Designing a nanobody against a Thermus YlxR family protein

The site on this YlxR family protein from Thermus posed a problem of mixed chemistry. Its helices presented nonpolar proline, tryptophan and isoleucine beside acidic side chains and glycine backbone. A binder had to cover the greasy surface without stranding polar groups away from water.

Target sequence: MKHVPIRMCVACRRRRPKGELLRILLTADGFQLDPSGKLPGRGAYVCPDSPECWQEKKLRRFAGSRAKALSEALIALLGGMDGQSTHLPAG

Starting nanobody sequence: QVQLQESGGGLVQAGGSLRLSCAASGTISSFYYMGWYRQAPGKQREWVAGILSSGTTSYADFVKGRFTISRDNAKNTVFLQMNSLKPEDTAVYYCNRGSGGRPIGYGPWGKGTQVTVSS

Predicted starting complex, target first:
């Protein structure tokens, strides 16, 4: 049986296969969204297919005062995907 | 089953304004995200703006402060106020929703509302 890495969404705390989640990198200036999953650094994860998880309130525990900016960035990235193509991380 | 009805489009001169409406049927709790999209002839549909049930908004770069998305959660209605319209804004405008389960933009899509901006 193949083992699949499991990660927890920072918003809803549900555990999912890593490839189903959007990776978020912590940086010196805050955070960076990493849809490819290939950038170096310590990562956290959020559900890209559940707008409930993009809400500022759901992100506050993880992001603190930056939760609004993170919510706006998630909307722009995930709402901004064209209608024919959704590139989930490692799907 | 949720249905989306876009309205408020029309013909307007460059520099003018229009206000689009998107009425949705269904329970308000299932509308964590609503967004506006547009599709010009021969082009792919592109995202314009989005709003969460919390009121958080985000806009595509080409909007540059000209459009404002808003929502009335009690009426399950989302609006797009479009100011300083340019001929490049000519497109069919669609709204779409998101709830848990699927990324935004996977439909079902409504018929949209035509916006035509003449120079």
């Amino acid at each position: 049986m193949k083992h699949v890495p499991i990660r927890m969404c920072v918003a809803c705390r549900r555990r999912r296969p890593k490839g189903e989640l959007l990776r978020i990198l912590l940086t010196a200036d805050g955070f960076q969204l990493d849809p490819s999953g290939k950038l170096p650094g310590r990562g956290a994860y959020v559900c890209p297919d559940s707008p409930e998880c993009w809400q500022e309130k759901k992100l506050r525990r993880f992001a603190g005062s930056r939760a609004k900016a993170l919510s706006e960035a998630l909307i722009a990235l995930l709402g901004g995907m064209d209608g024919q193509s959704t590139h989930l991380p490692a799907g | 089953q949720v249905q989306l009805q876009e309205s408020g489009g029309g013909l307007v001169q460059a520099g003018g304004s229009l206000r689009l409406s998107c009425a949705a049927s269904g329970t308000i709790s299932s509308f964590y995200y609503m967004g506006w999209y547009r599709q010009a002839p021969g082009k792919q549909r592109e995202w314009v703006a989005g709003i969460l049930s919390s009121g958080t908004t985000s806009y595509a770069d080409f909007v540059k402060g000209r459009f404002t998305i808003s929502r009335d959660n009690a009426k399950n209605t989302v609006f797009l106020q479009m100011n300083s319209l340019k001929p490049e804004d000519t497109a069919v405008y669609y709204c779409n929703r998101g709830s848990g389960g699927r990324p935004i933009g996977y439909g079902p899509w409504g018929k949209g509302t035509q916006v035509t901006v003449s120079s």

Residues were numbered sequentially along each chain, not by an antibody scheme. All structures and changes in binding were computed, not measured in the lab. Each round made swaps in the parent sequence, the best binder up to that point.

Round 1. The swaps were Tyr32→Ile and Tyr33→Leu in CDR1, Thr56→Met in CDR2 and Gly101→Ser in CDR3. Both tyrosines had rested on target Pro51, Thr56 on target Glu72 and Ile75, and Gly101 had hydrogen-bonded to the backbone of target Asp49. According to the prediction, the swaps made the binder far worse at holding the target. No reliable pose emerged. Losing two aromatic rings may have mattered, but no swap was isolated.

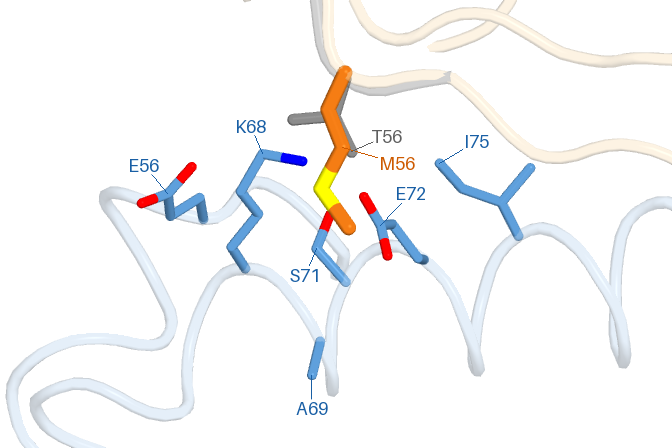
Thr56→Met overlaid on the parent's pose near target Glu56, Glu72 and Ile75, with the old side chain gray, the new one orange and target residues blue. Dashes in these pictures mark polar contacts in a single prediction; the text counts only contacts that most of the models share.

Round 2. Gly50→Ile in CDR2 came with Gly100→His, Arg102→Asn and Gly105→Tyr in CDR3. The glycines had grazed target Ile75, Asp49 through Pro51, and Gly83, respectively, while Arg102 had bonded backbone to backbone with target Asp49. The variant's predicted affinity decreased sharply, and its position was uncertain. Replacing three glycines could have crowded the interface or restricted the loops.

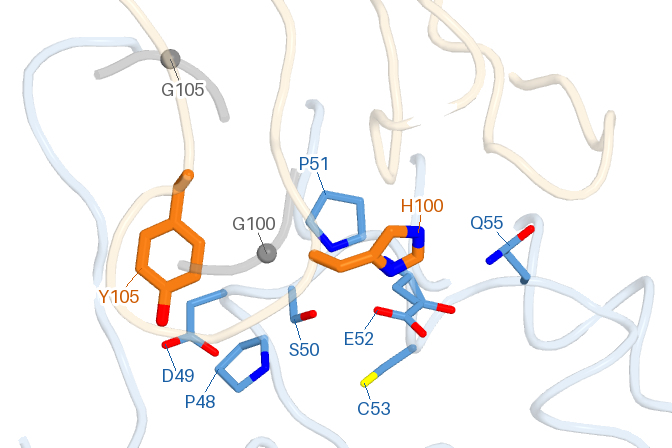
Gly105→Tyr and Gly100→His overlaid on the parent's pose, with target Asp49, Ser50 and Pro51.

Round 3. Ser53→Ala in CDR2 was paired with Tyr106→Asn in CDR3. Ser53 had hydrogen-bonded to target Gln55, and Tyr106 had made no lasting contact. Here the pair greatly lowered predicted binding, leaving no dependable pose. Alanine could not supply the serine's hydrogen bond, but losing the tyrosine might equally have been responsible.

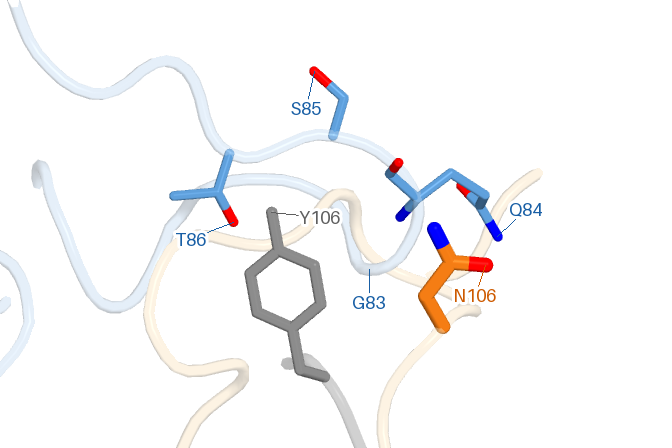
Tyr106→Asn overlaid on the parent's pose near target Gly83 through Thr86.

Round 4. The swaps were Thr57→Pro, Ser58→Leu, Ile104→Leu and Tyr106→Asp. Thr57 had brushed target Glu72, while Ser58 had bonded to that residue's backbone and touched target Ile75. Ile104 had lain against target Pro51, Trp54 and Gly79, and Tyr106 had no steady partner. Carrying all four, the binder formed a modelled interaction far weaker than the parent's. With no trustworthy pose, the cause remained open.

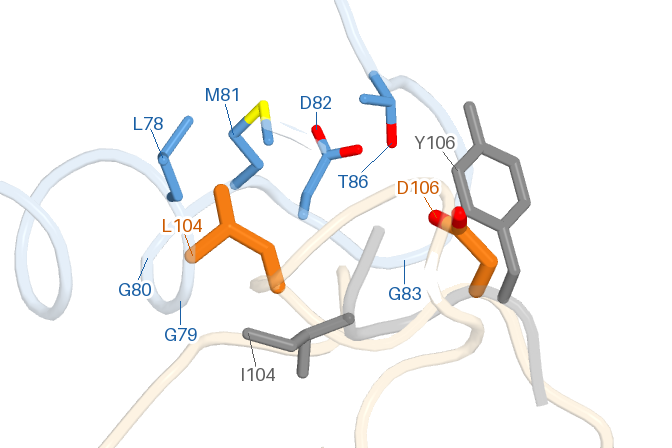
Ile104→Leu and Tyr106→Asp overlaid on the parent's pose near target Leu78, Gly79 and Gly83.

Round 5. Gly50→Tyr and Gly101→Asp replaced the glycine near target Ile75 and the one bonded to target Asp49. In this binder, they severely reduced predicted binding, and no convincing complex formed. Tyrosine may have lacked room, or the new carboxylate may have repelled target Asp49.

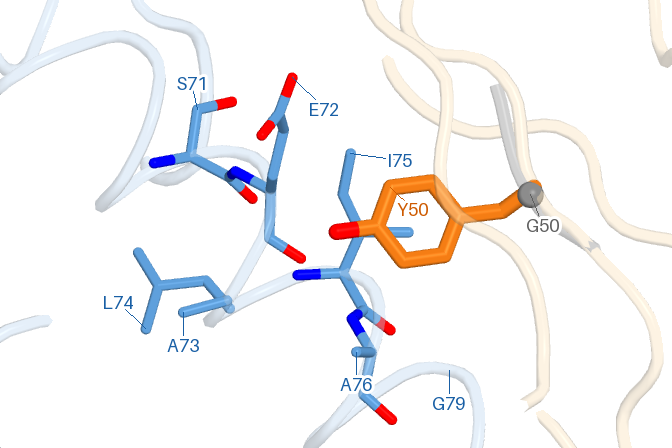
Gly50→Tyr overlaid on the parent's pose near target Glu72, Ile75 and Ala76.

Round 6. Tyr106→Asp was made alone, at a CDR3 position without steady target contact. According to the prediction, it left the binder much worse at holding the target, with no settled pose. The contacts did not explain this, though the ring may have supported the shape of CDR3. This swap could have sufficed to cause the loss in round 4.

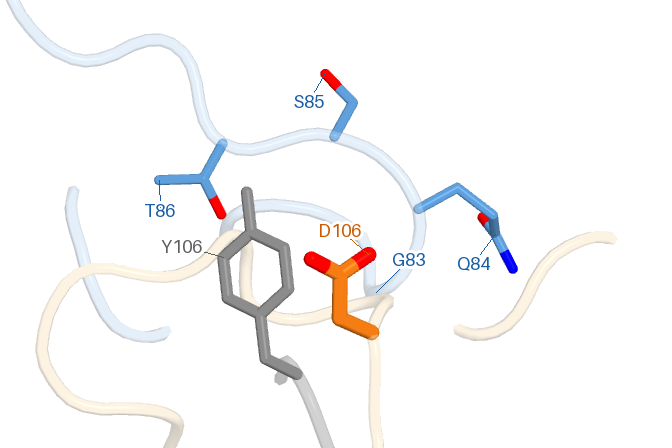
Tyr106→Asp overlaid on the parent's pose near target Gly83 through Thr86.

Round 7. The swaps were Phe31→Lys in CDR1, Leu52→Ile in CDR2, and Gly98→Asn and Gly101→Arg in CDR3. Phe31 had lacked a stable partner, and Leu52 had covered target Trp54, Gln55 and Ile75. Gly98 had skimmed target Pro51, and Gly101 had bonded to target Asp49. The variant's predicted affinity increased, and it became the parent sequence. Lys31 met target Glu52, Ile52 kept the leucine's partners, Asn98 settled on target Pro51, and binder Ser54 reached target Gln55. Arg101 lost the backbone bond, and binder Tyr32 and Ile104 left target Pro51. Positive charge plausibly suited this acidic edge, although credit belonged to the set.

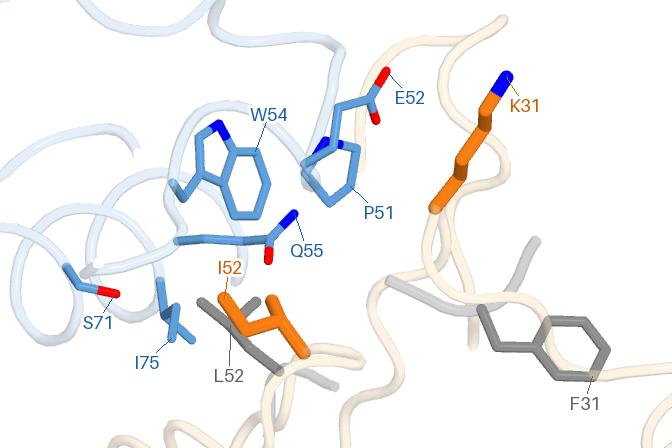
Leu52→Ile and Phe31→Lys with target Glu52, Trp54, Gln55 and Ile75.

Round 8. Ser99→Tyr enlarged a CDR3 residue that had no persistent contact. Here the swap kept predicted binding about steady, and it was not retained. The ring found no regular partner either, which probably explained its lack of effect.

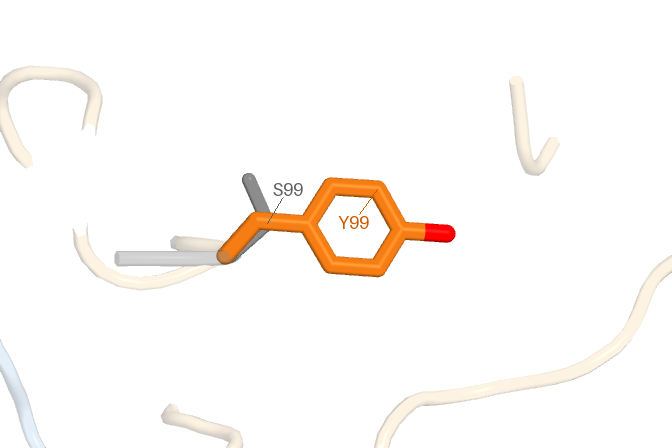
Ser99→Tyr, with no target residue close enough to be drawn.

Round 9. Gly50→Asn was combined with Ile104→Leu. Gly50 had lightly touched target Ile75, and Ile104 now sat against target Trp54, Leu78 and Gly79. Carrying both, the binder formed a predicted interaction far weaker than the parent's, without a credible pose. Every variant altering either position had fared badly, suggesting tight steric demands, but neither position was changed alone.

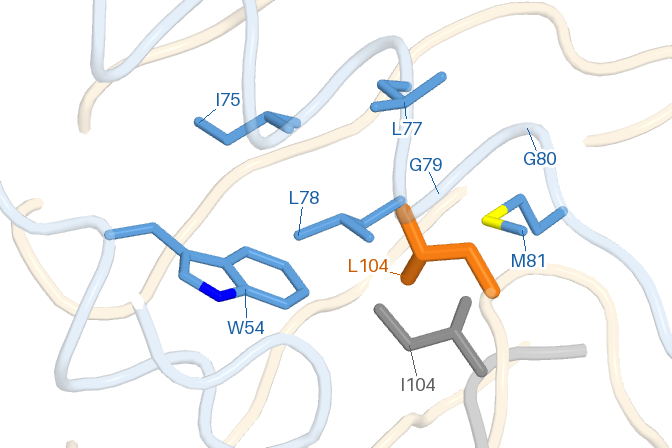
Ile104→Leu overlaid on the parent's pose near target Trp54, Leu78 and Gly79.

Round 10. Ser58→Ala removed a CDR2 hydroxyl. The serine had bonded to the backbone of target Glu72 and leaned on that residue and Ile75. In this binder, the swap boosted predicted binding and was carried forward. Ala58 nestled against target Ile75 and Ala76, binder Thr56 gained contact with target Ser71 and Glu72, and binder Arg101 approached the like-charged target Arg14. A small methyl group probably suited this nonpolar helix face well enough to outweigh the lost hydrogen bond.

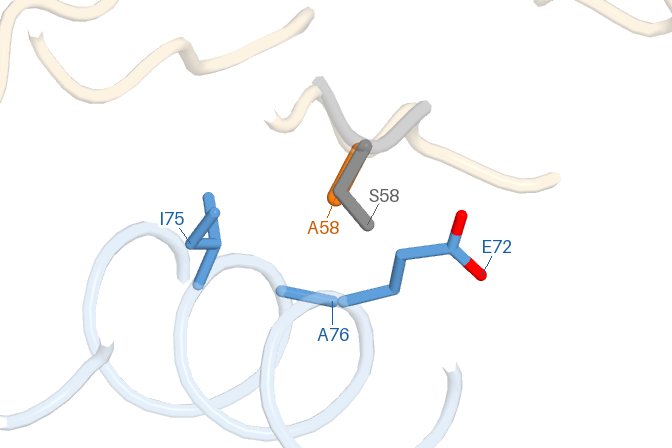
Ser58→Ala with target Glu72, Ile75 and Ala76.

Round 11. Ile52→Arg put a charge where the binder had covered target Trp54, Gln55 and Ile75. According to the prediction, it made the binder worse at holding the target. In a different pose, Arg52 formed a salt bridge with target Glu52 but lay near target Arg14 and Arg16. The bridge apparently could not repay that repulsion and the lost nonpolar packing.

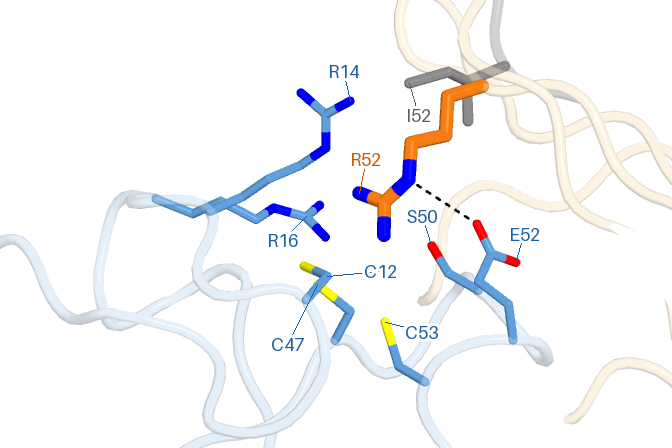
Ile52→Arg with the parent overlaid on the new pose, near target Arg14, Arg16 and Glu52.

Round 12. Thr57→Ile changed a CDR2 residue at the fringe of target Glu72 and Ile75. The variant's predicted affinity was roughly maintained, and the parent stayed. Isoleucine remained just as peripheral, so it probably buried little extra surface. Added contacts from binder Tyr37 to target Gly79 and binder Ala58 to target Glu72 brought no clear benefit.

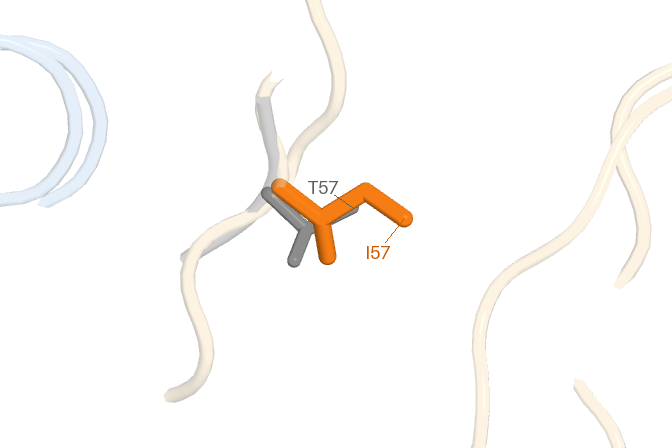
Thr57→Ile, with no target residue near enough to be shown.

Round 13. Gly100→His came with the reversion Arg101→Gly. Gly100 had grazed target Asp49 through Pro51, and Arg101 had pressed against the like-charged target Arg14 and Arg16. Here the pair left computed binding about level and was not adopted. His100 only brushed target Ser50, and Gly101 target Asp49. Relief from repulsion may have offset lost packing.

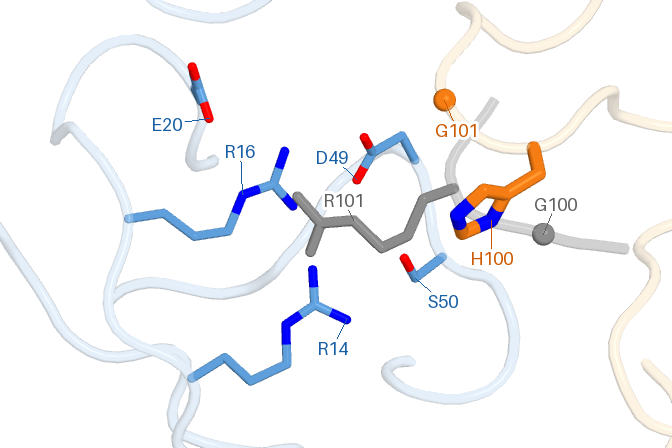
Arg101→Gly and Gly100→His with target Arg14, Arg16, Asp49 and Ser50.

Round 14. Ser54→Val and Asn98→Phe replaced binder residues resting on target Gln55 and Pro51, respectively. Carrying them, the binder formed a modelled interaction weaker than the parent's. Both contacts survived, and Phe98 also reached target Trp54. However, the pose shifted, parting binder Trp47 from target Gly79 and binder Thr56 from target Ser71 and Glu72. The local gain seemed to cost packing elsewhere.

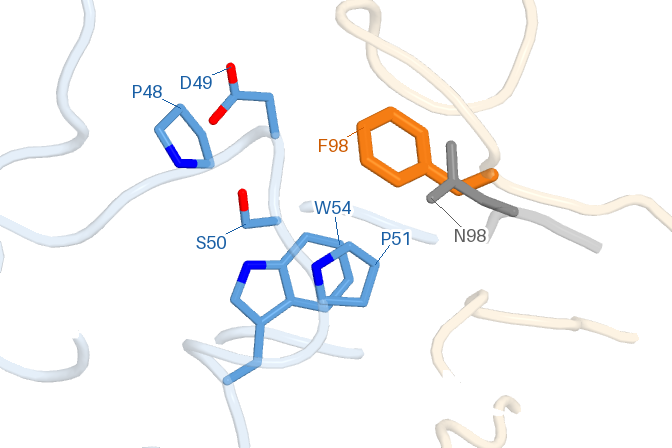
Asn98→Phe with target Asp49, Pro51 and Trp54.

Round 15. Thr56→Asn was paired with Ser99→Tyr. Thr56 had lain against target Ser71, Glu72 and Ile75, while Ser99 had no steady contact. In this binder, the pair boosted predicted binding, giving a new parent sequence. The pose shifted, and Asn56 hydrogen-bonded to the backbone of target Glu56. Tyr99 bonded to the backbone of target Asp49 and packed against that residue, Pro51 and Trp54. Binder Gly100 gained a backbone bond to target Leu78, while binder Arg101 left target Arg14 and binder Ile104 left target Trp54. Since tyrosine had done little in round 8, its new role probably depended on Asn56, Ala58 or both.

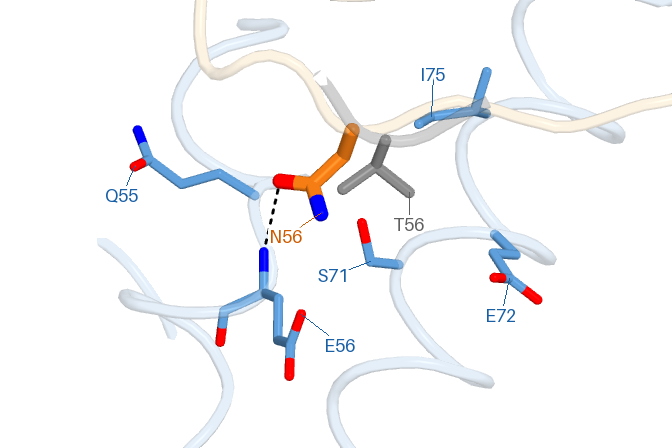
Thr56→Asn with target Glu56, Ser71, Glu72 and Ile75.

Round 16. Ile52→Lys altered a residue now contacting target Pro51, Trp54, Gln55 and Ile75. According to the prediction, the swap made the binder far worse at holding the target. No reliable pose remained. As with arginine, a long, charged side chain was probably ill suited to this largely nonpolar patch.

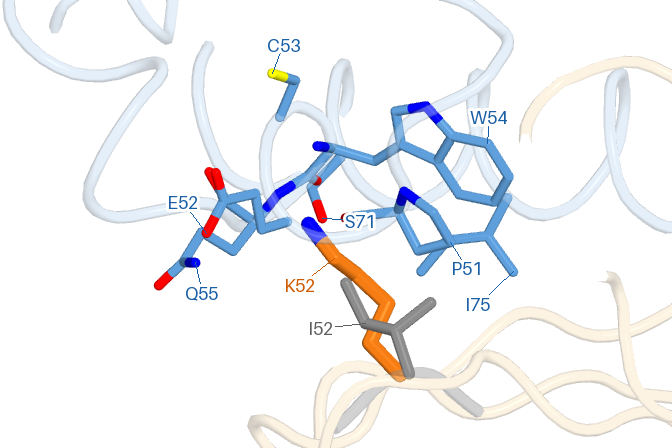
Ile52→Lys overlaid on the parent's pose near target Pro51, Trp54, Gln55 and Ile75.

Round 17. The swaps were Tyr33→Phe, Ser54→Gln, Tyr99→Asp and Gly100→Ser. Tyr33 had covered target Pro51, Trp54, Ile75 and Gly79, and Ser54 had touched target Gln55. Tyr99 and Gly100 had bonded to the backbones of target Asp49 and Leu78, respectively. The variant's predicted affinity decreased steeply. In a shifted pose, Phe33 kept the tyrosine's partners and binder Asn56 bonded to target Ser71, but the other three new residues had no lasting contact. Losing the CDR3 anchors was a likely cause, though unproven.

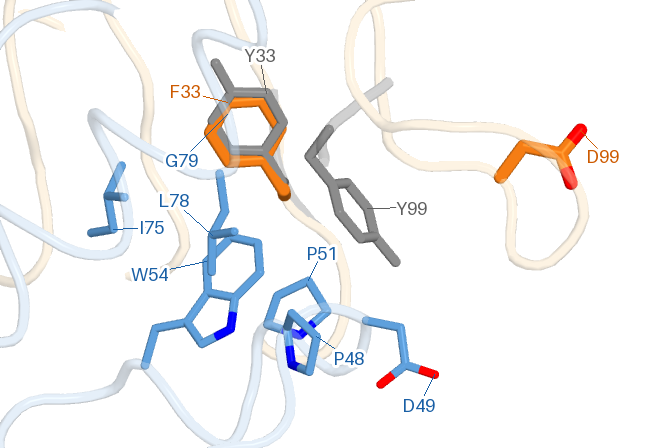
Tyr33→Phe and Tyr99→Asp with target Asp49, Pro51, Trp54 and Ile75.

The best design was that of round 15, with a confidently modelled interface and predicted binding far stronger than at the start. It carried Phe31→Lys, Leu52→Ile, Thr56→Asn, Ser58→Ala, Gly98→Asn, Ser99→Tyr and Gly101→Arg.

Final nanobody sequence: QVQLQESGGGLVQAGGSLRLSCAASGTISSKYYMGWYRQAPGKQREWVAGIISSGNTAYADFVKGRFTISRDNAKNTVFLQMNSLKPEDTAVYYCNRNYGRRPIGYGPWGKGTQVTVSS

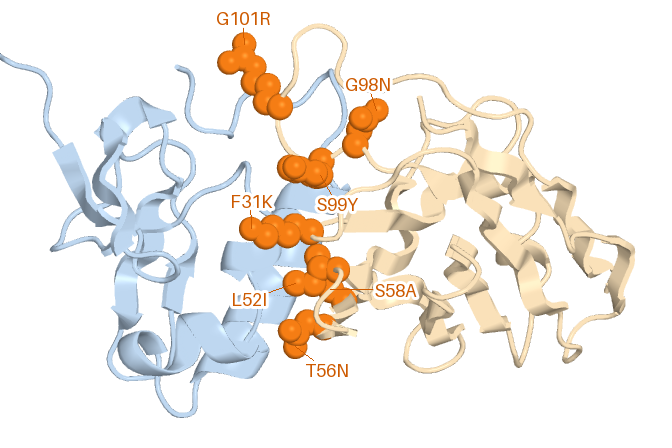
The whole final complex, with the target pale blue, the binder pale orange and side chains differing from the start as orange spheres.

Overall, the predictions favored covering target Pro51, Trp54 and Ile75 with aromatic rings at binder positions 33 and 99 and a branched nonpolar residue at 52. A small Ala58 and framework Trp47 fitted the helix around target Ala76. Hydrogen bonds ran from binder Tyr37, Asn56, Tyr99 and Gly100 to the backbones of target Gly79, Glu56, Asp49 and Leu78, respectively. At the rim, binder Lys31 met target Glu52, and a small, polar binder Ser54 met target Gln55.

The predictions argued most clearly against positive charge at binder position 52 and against trading Tyr106 for aspartate, despite that tyrosine's lack of steady contact. They also favored keeping binder Gly50 and Ile104, although that evidence came only from combined swaps.